Q: The target is the transcription antitermination protein NusB from Acidobacteriota.

Target sequence: MSLDAQQLRQARESALQMLYGWEMTGDALPEAIAGVRELQLRPPVAERDALAVALAQGTARTLDRIDPLIAEAATNWRIERLAVIDRLVLRLAVFELLERREVPPAVVINEALELARTFSAPDAVRFVNGVLDAIRKRLEKERSPGSGQPPSPKAPAGPGRES

Starting minibinder: SREERRLDREASRLSEEIKARLRRRDRNGLDDNAEVNAPIEDLGDQLQDVLDELQRVAPGHPRLFRYRFVAAMAALR

Structure prediction before any mutation:
């Protein structure tokens, strides 16, 4: 039984909630995962909910690779000055670009924009798009045959928002 | 203690109300509706105040982190 598009989006939303709870409480990630489950926003769906957990856990354990990519792509900002939600949306999307190669990058980016529309300010969408597009291009260059150069990502000027 | 139990009951009440409102918001697709979101944020602020007191009275209370998680979700749009 494969997940439909709505369930895949719901898994990403739940993963973002897990990461947000983890950030905001300072508790262990398993406690944030349990917290989202206790919200009972939706009837449980085993495969969707397992995907949400895998996304949150994978993102959390991959930050040492993720955060430098974001920092380099957002050249006019420091990652710690990003709004919390924008940083977490970027982290989740970058994890998917790195580790969920079966998902087309355009889908990963579009879903990140939907998360930003749902949970962040309206002007965050353009910023998230620019950062993720730069990262996608860099990763594609690193993976191309015959590429001897590291990618040179560029991001647009960001919104400069707090959260 | 009596104060711990009172604060725990109030935290539980606020937590359940927040969760109920979040479920209704999700079911109805009202994530960016200010009339829906403002009461949720207000309840979250009230819960944080109760939890600051509960933490003073009963540091290590077993549900404290879970209550804090619900308050965080109230702030998340």
């Amino acid at each position: 039984m494969s997940l439909d598009a709505q369930q895949l989006r719901q898994a990403r939303e739940s993963a973002l909630q897990m990461l947000y709870g983890w950030e905001m409480t300072g508790d262990a990630l398993p406690e944030a995962i349990a917290g989202v489950r206790e919200l009972q926003l939706r009837p449980p769906v085993a495969e969707r909910d397992a995907l949400a957990v895998a996304l949150a856990q994978g993102t959390a354990r991959t930050l040492d690779r993720i955060d430098p990519l974001i920092a380099e792509a957002a050249t006019n900002w420091r990652i710690e000055r990003l709004a919390v939600i924008d940083r977490l949306v970027l982290r989740l999307a970058v994890f998917e670009l790195l580790e969920r190669r079966e998902v087309p990058p355009a889908v990963v980016i579009n879903e990140a924009l939907e998360l930003a529309r749902t949970f962040s300010a309206p002007d965050a969408v353009r910023f998230v798009n620019g950062v993720l597009d730069a990262i996608r291009k860099r990763l594609e260059k690193e993976r191309s045959p015959g590429s001897g150069q590291p990618p040179s990502p560029k991001a647009p000027a960001g919104p400069g928002r707090e959260s | 203690s009596r104060e711990e139990r009172r604060l725990d009951r109030e935290a539980s009440r606020l937590s359940e109300e927040i969760k109920a409102r979040l479920r209704r918001r999700d079911r109805n697709g009202l994530d960016d509706n200010a009339e829906v979101n403002a009461p949720i944020e207000d309840l979250g602020d009230q819960l944080q105040d109760v939890l600051d007191e509960l933490q003073r009275v009963a540091p290590g209370h077993p549900r404290l982190f879970r209550y804090r998680f619900v308050a965080a979700m109230a702030a998340l749009r």

A: All structures and binding changes discussed here are computational predictions, not experimental observations.

Q: What does F69H do to the binder?

A: Phe69, on the binder's third helix, lies against the target's Gly21, Ala32, Gly35, Val36 and Leu39. With histidine there, the modelled interface deteriorates sharply. His69 keeps only the packing against Gly35 and adds a hydrogen bond to the Val36 backbone. A smaller, polar ring probably fills this hydrophobic patch poorly.

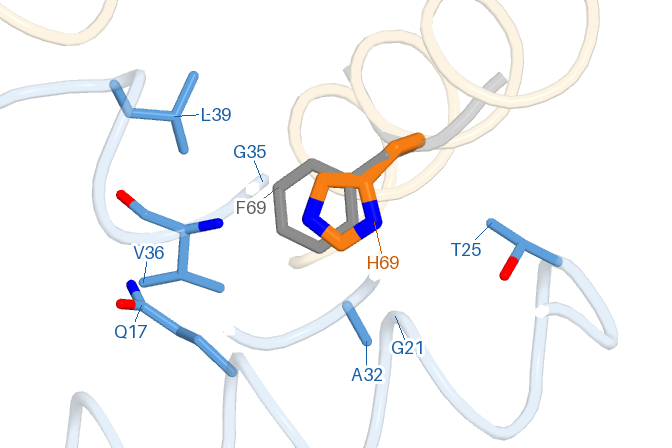
F69H, with the old side chain gray, the new one orange and target residues, including Gly35 and Val36, blue. Here and below, any dashes link polar atoms that lie close in one sampled model; some don't hold up in repeat predictions, and the text doesn't count them.

Q: How does the double mutant R21K/F65A compare with the start?

A: Binder Arg21, in helix 1, has no lasting target contact, while Phe65, in helix 3, touches target Asp27. The pair is predicted to be advantageous, and this mutant becomes the current lead. Ala65 meets target Glu31, binder Arg68 gains contact with Thr25 and a salt bridge to Asp27, and binder Arg77 reaches Phe119. Removing the ring may make room for Arg68, though neither substitution is tested alone.

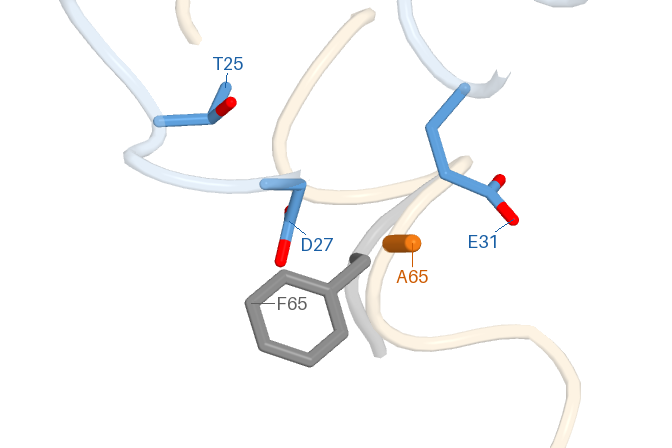
F65A beside target Thr25, Asp27 and Glu31.

Q: What about R77F, at the binder's C-terminus?

A: Arg77 rests against target Phe119. This substitution is predicted to be severely damaging. Phe77 still touches Phe119, but binder Ala65 loses Glu31, and Arg68 loses Thr25 and Asp27. The ring may shift how helix 3 sits.

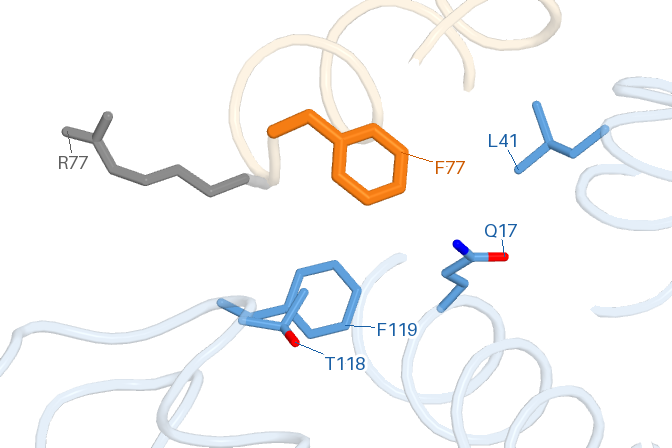
R77F near target Thr118 and Phe119.

Q: And R23L, in helix 1?

A: Binder Arg23 hydrogen-bonds to the backbone of target Leu39 and touches Leu41. The modelled interface deteriorates greatly. Leu23 keeps the Leu41 contact, but the hydrogen bond goes, and binder Arg77 leaves Phe119. The likely problem is that a leucine side chain offers no donor to a backbone carbonyl.

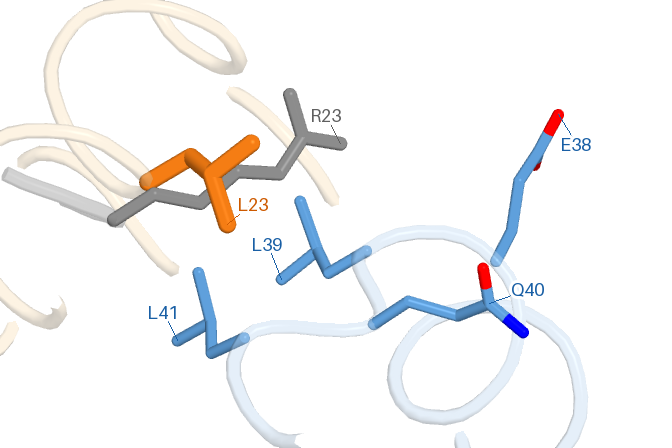
R23L alongside target Glu38, Leu39, Gln40 and Leu41.

Q: What happens with A75H?

A: Ala75, in the binder's helix 3, only grazes target Tyr20. The modelled interface improves, so A75H joins the current lead. His75 also just brushes Tyr20. Binder Met73 trades Gln17 for Tyr20, Ala72 eases away from Tyr20, and Arg77 loses Phe119. These changes do not clearly explain the gain.

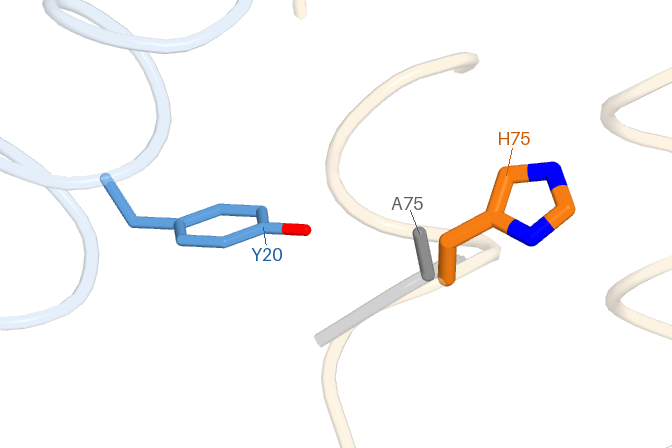
A75H next to target Tyr20.

Q: Next door, what does L76H do?

A: Leu76, in the binder's tail, nestles among target Gln17, Tyr20, Ile85 and Phe119. Histidine is predicted to be damaging. The binder adopts another pose, with His76 against Tyr20 and Met24. This largely hydrophobic pocket seems to need a nonpolar side chain.

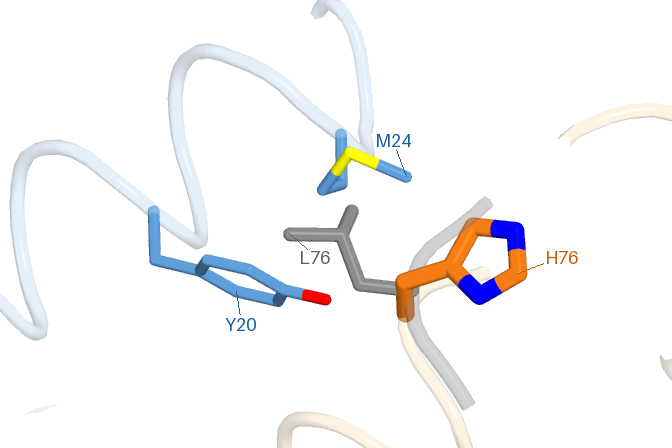
L76H with target Tyr20 and Met24, the old binder overlaid on the new pose.

Q: How does A72I fare?

A: Binder Ala72, in helix 3, sits just within reach of target Tyr20, Met24 and Thr25. The modelled interface deteriorates. Ile72 packs against all three, but binder Ala65 loses Asp27 and Glu31, and Arg23 moves a backbone hydrogen bond from Glu38 to Gln40. The extra bulk probably gains local contact at the expense of the overall fit.

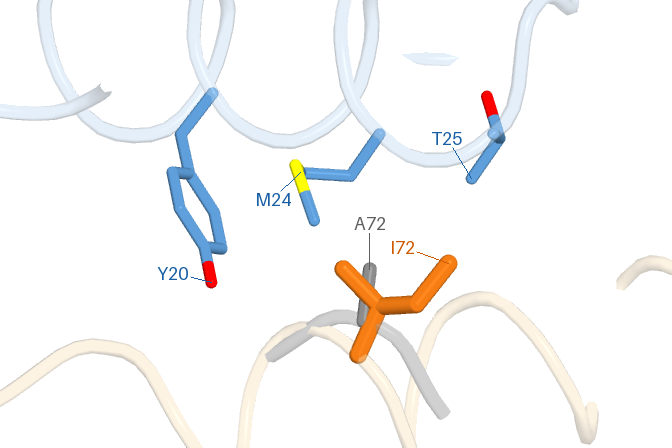
A72I facing target Tyr20, Met24 and Thr25.

Q: What about A65G?

A: Binder Ala65 contacts target Asp27 and Glu31. Removing its methyl group is predicted to be damaging. Gly65 hardly reaches Asp27, and binder Arg68 loses its salt bridge to that residue. Glycine may both remove useful packing and loosen the helix.

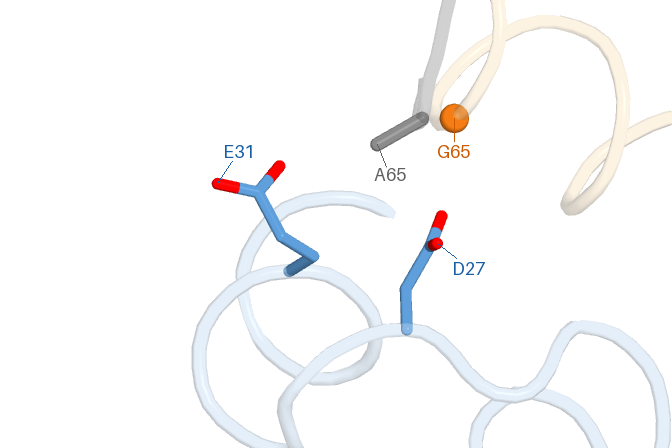
A65G beside target Asp27 and Glu31.

Q: And the mutant R66K/A72L?

A: In helix 3, binder Arg66 touches target Ala34 and forms a salt bridge with Glu38, while Ala72 skims Tyr20, Met24 and Thr25. Here the modelled interface deteriorates sharply. The binder docks differently: Lys66 pairs with target Glu13 and touches Thr118 and Phe119, close to the like charge of Arg42, while Leu72 grazes Gln17 and Leu39. Lysine's shorter reach or leucine's bulk could be responsible.

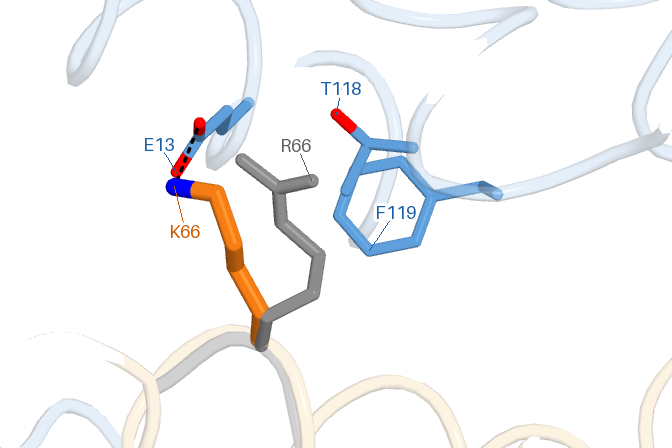
R66K with target Glu13, Thr118 and Phe119, the old binder overlaid on the new pose.

Q: What comes of A65L/F69G?

A: Binder Ala65 lies against target Asp27 and Glu31, and Phe69 covers the patch around Gly35 and Val36. The combination is predicted to be highly damaging. In an altered pose, Leu65 meets target Arg42, and Gly69 scarcely contacts Gln17 and Phe119. Loss of the ring is a plausible cause, given F69H, but Leu65 may contribute.

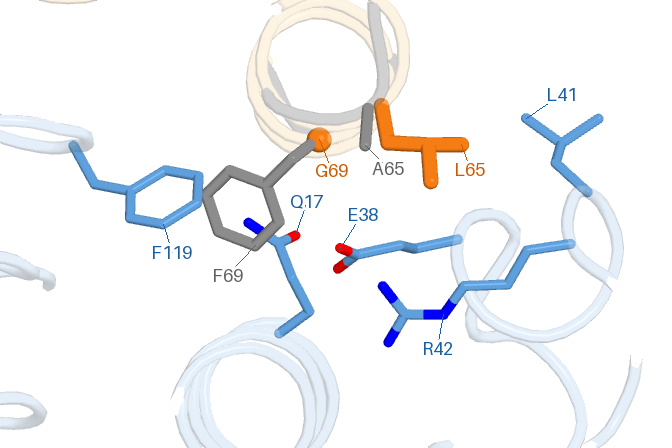
A65L/F69G with target Gln17, Arg42 and Phe119, the old binder overlaid on the new pose.

Q: What does G29D do?

A: Gly29 sits in a binder loop with no persistent target contact. The substitution is predicted to be tolerated, with no clear gain, and is not kept. Asp29 finds no steady partner either, which probably explains the indifference.

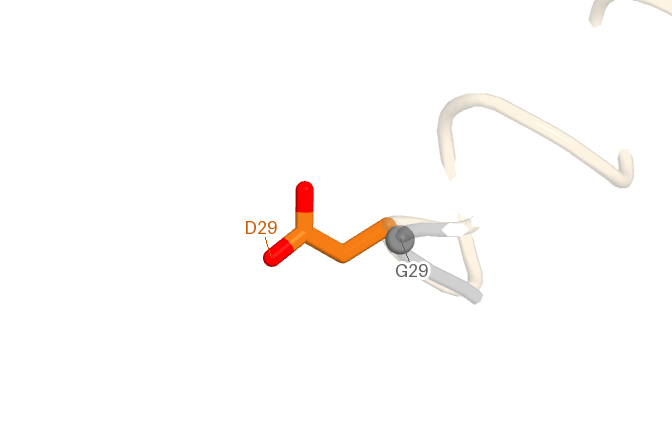
G29D, with no target residue close enough to draw.

Q: How about K19H?

A: Lys19, in the binder's helix 1, forms a salt bridge with target Glu38 and leans on Leu39. The modelled interface deteriorates severely. The mutant cannot be placed reliably, so its contacts are unknown. Histidine, shorter and mostly uncharged, is probably a poor partner for Glu38.

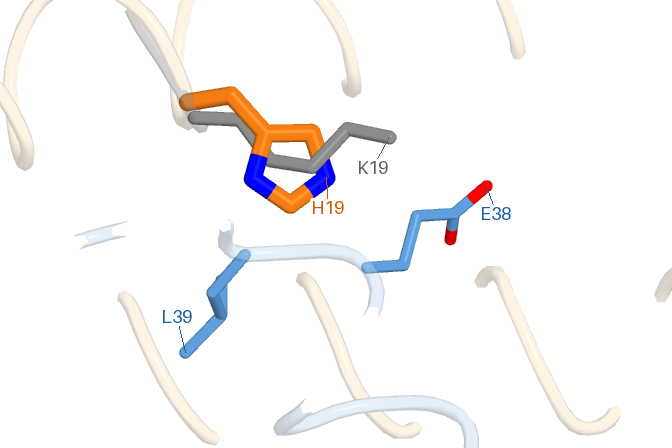
K19H near target Glu38 and Leu39, the mutant overlaid on the earlier design's pose.

Q: And D26H, further along that helix?

A: In the current lead, binder Asp26 touches target Leu41. Histidine is predicted to be advantageous and is carried forward. His26 keeps that contact, and binder Arg77 regains Phe119. An uncharged side chain may suit the neighboring leucine better than a carboxylate does.

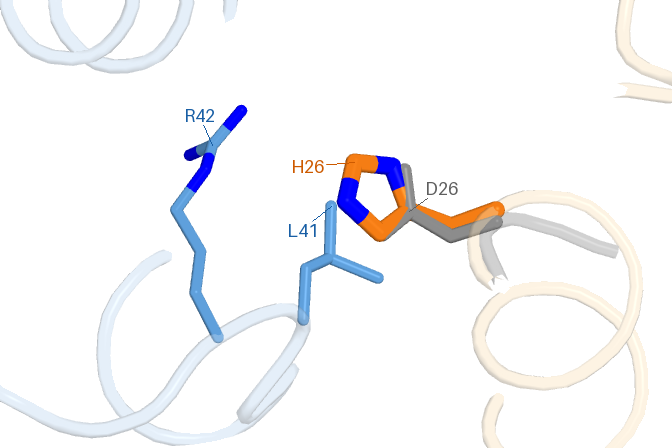
D26H beside target Leu41 and Arg42.

Q: What happens with H26V/F69Y?

A: Binder His26 rests on target Leu41, and Phe69 on Gly21, Ala32, Gly35, Val36 and Leu39. The modelled interface deteriorates greatly. Both new residues keep those partners, and binder Arg23 adds Gln40 and Leu41, so the contacts do not explain it. Burying tyrosine's hydroxyl could be costly, but valine's share cannot be separated.

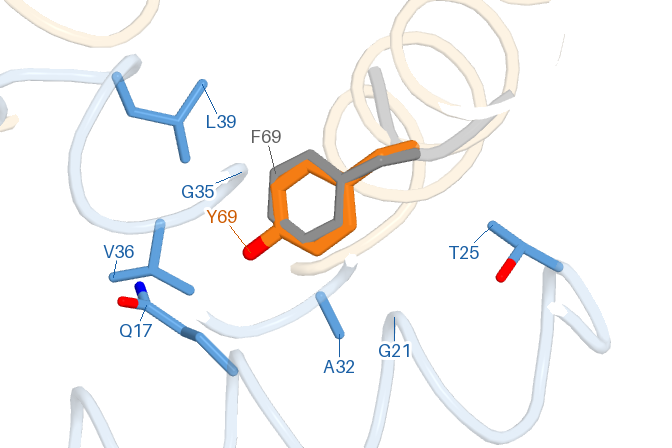
F69Y among target Gly21, Ala32, Gly35, Val36 and Leu39.

Q: What about H26A/D52R?

A: Binder His26 contacts target Leu41, whereas Asp52, in helix 2, has no stable target partner. The modelled interface is about as good as before, and the current lead stays. Ala26 still touches Leu41, Arg52 remains unengaged, and binder Arg66 adds Gly35. Unless Arg52 compensates, losing aspartate at position 26 may matter more than having histidine.

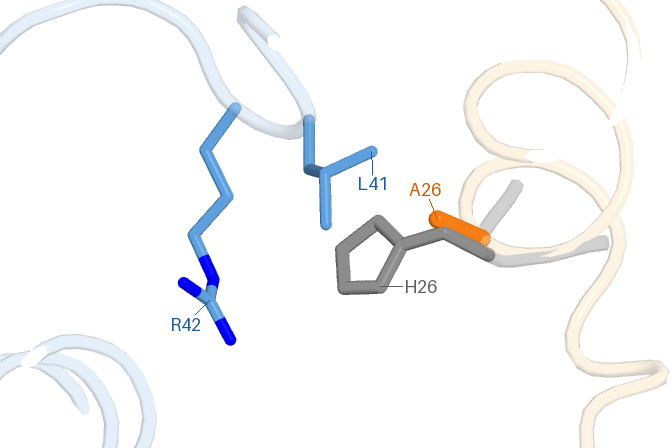
H26A beside target Leu41 and Arg42.

Q: How does L76P fare?

A: Binder Leu76 occupies the pocket of target Gln17, Tyr20, Ile85 and Phe119. Proline is predicted to be very damaging. The pose changes, leaving Pro76 against only Met24. Proline constrains the backbone and, like histidine, probably cannot reproduce leucine's fit.

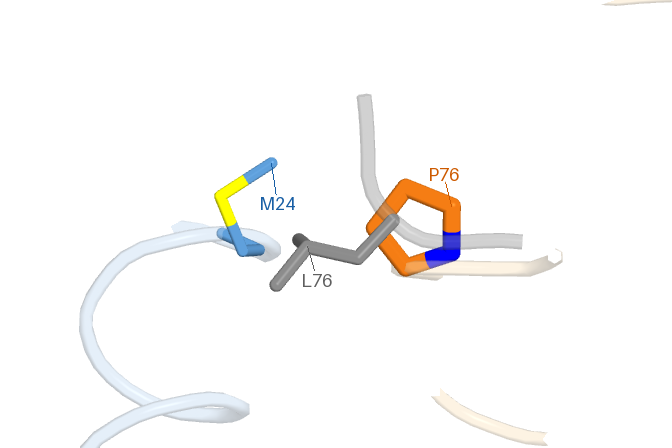
L76P with target Met24, the old binder overlaid on the new pose.

Q: What does R77F do now that His75 and His26 are present?

A: Binder Arg77 now touches target Phe119 and hydrogen-bonds to the Ser120 backbone. The modelled interface deteriorates. Phe77 lies against Thr118 and Phe119 but lacks that bond. In both backgrounds, an aromatic ring seems a poor replacement for the flexible, polar arginine.

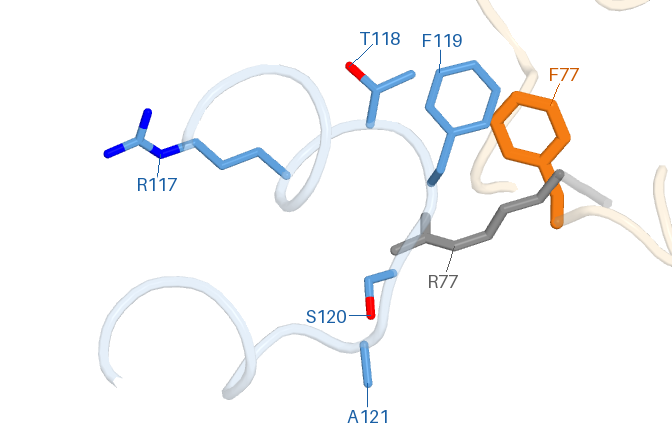
R77F near target Thr118, Phe119 and Ser120.

Q: And A72S?

A: Binder Ala72 lightly contacts target Tyr20, Met24 and Thr25. Serine is predicted to be damaging. The binder sits differently, with Ser72 just brushing Gln17. Taken with A72I, this suggests that the position suits a residue that is small, nonpolar and comfortable in a helix.

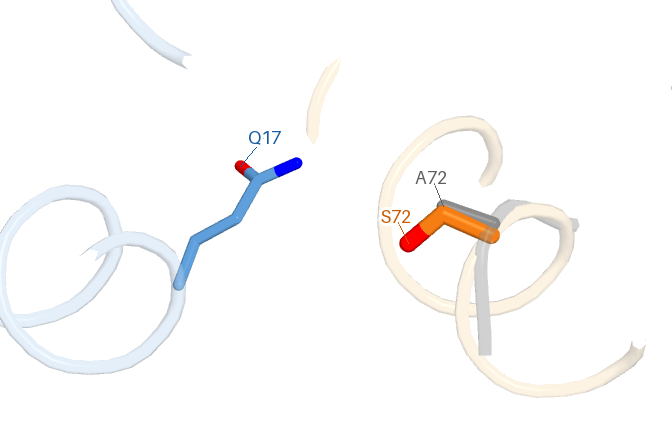
A72S with target Gln17, the old binder overlaid on the new pose.

Q: Which design comes out best overall?

A: It is the mutant R21K/D26H/F65A/A75H, whose modelled interface improves greatly over the start and is predicted with confidence.

Its sequence: SREERRLDREASRLSEEIKAKLRRRHRNGLDDNAEVNAPIEDLGDQLQDVLDELQRVAPGHPRLARYRFVAAMAHLR

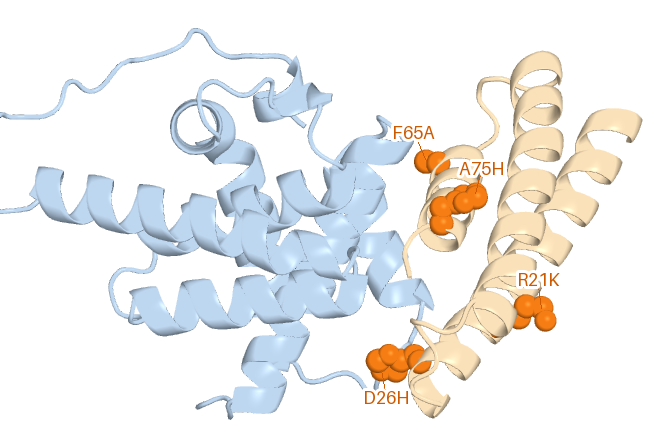
The final complex, with the target pale blue, the binder pale orange and side chains that differ from the start as orange spheres.

Q: What does this target want from a binder?

A: The predictions favor two hydrophobic anchors: phenylalanine at binder position 69, on the target's Gly21, Ala32, Gly35, Val36 and Leu39, and leucine at 76, among Gln17, Tyr20, Ile85 and Phe119. Between them, binder Met73 covers Tyr20 and Leu39.

Around that core they favor long, positively charged side chains. Binder Lys19 pairs with target Glu38, Arg66 with Glu31 and Glu38, and Arg68 with Asp27. Binder Arg23 hydrogen-bonds to the target backbone at Glu38 and Leu39, as Arg77 does at Ser120. Alanine suits binder positions 65 and 72, histidine or perhaps alanine suits 26, and histidine is favored at 75 for unclear reasons.

The predictions argue against polar residues, glycine or proline at the anchors, against bulk or a hydroxyl at 72, against glycine at 65, and against giving up the basic side chains at 19, 23 and 77.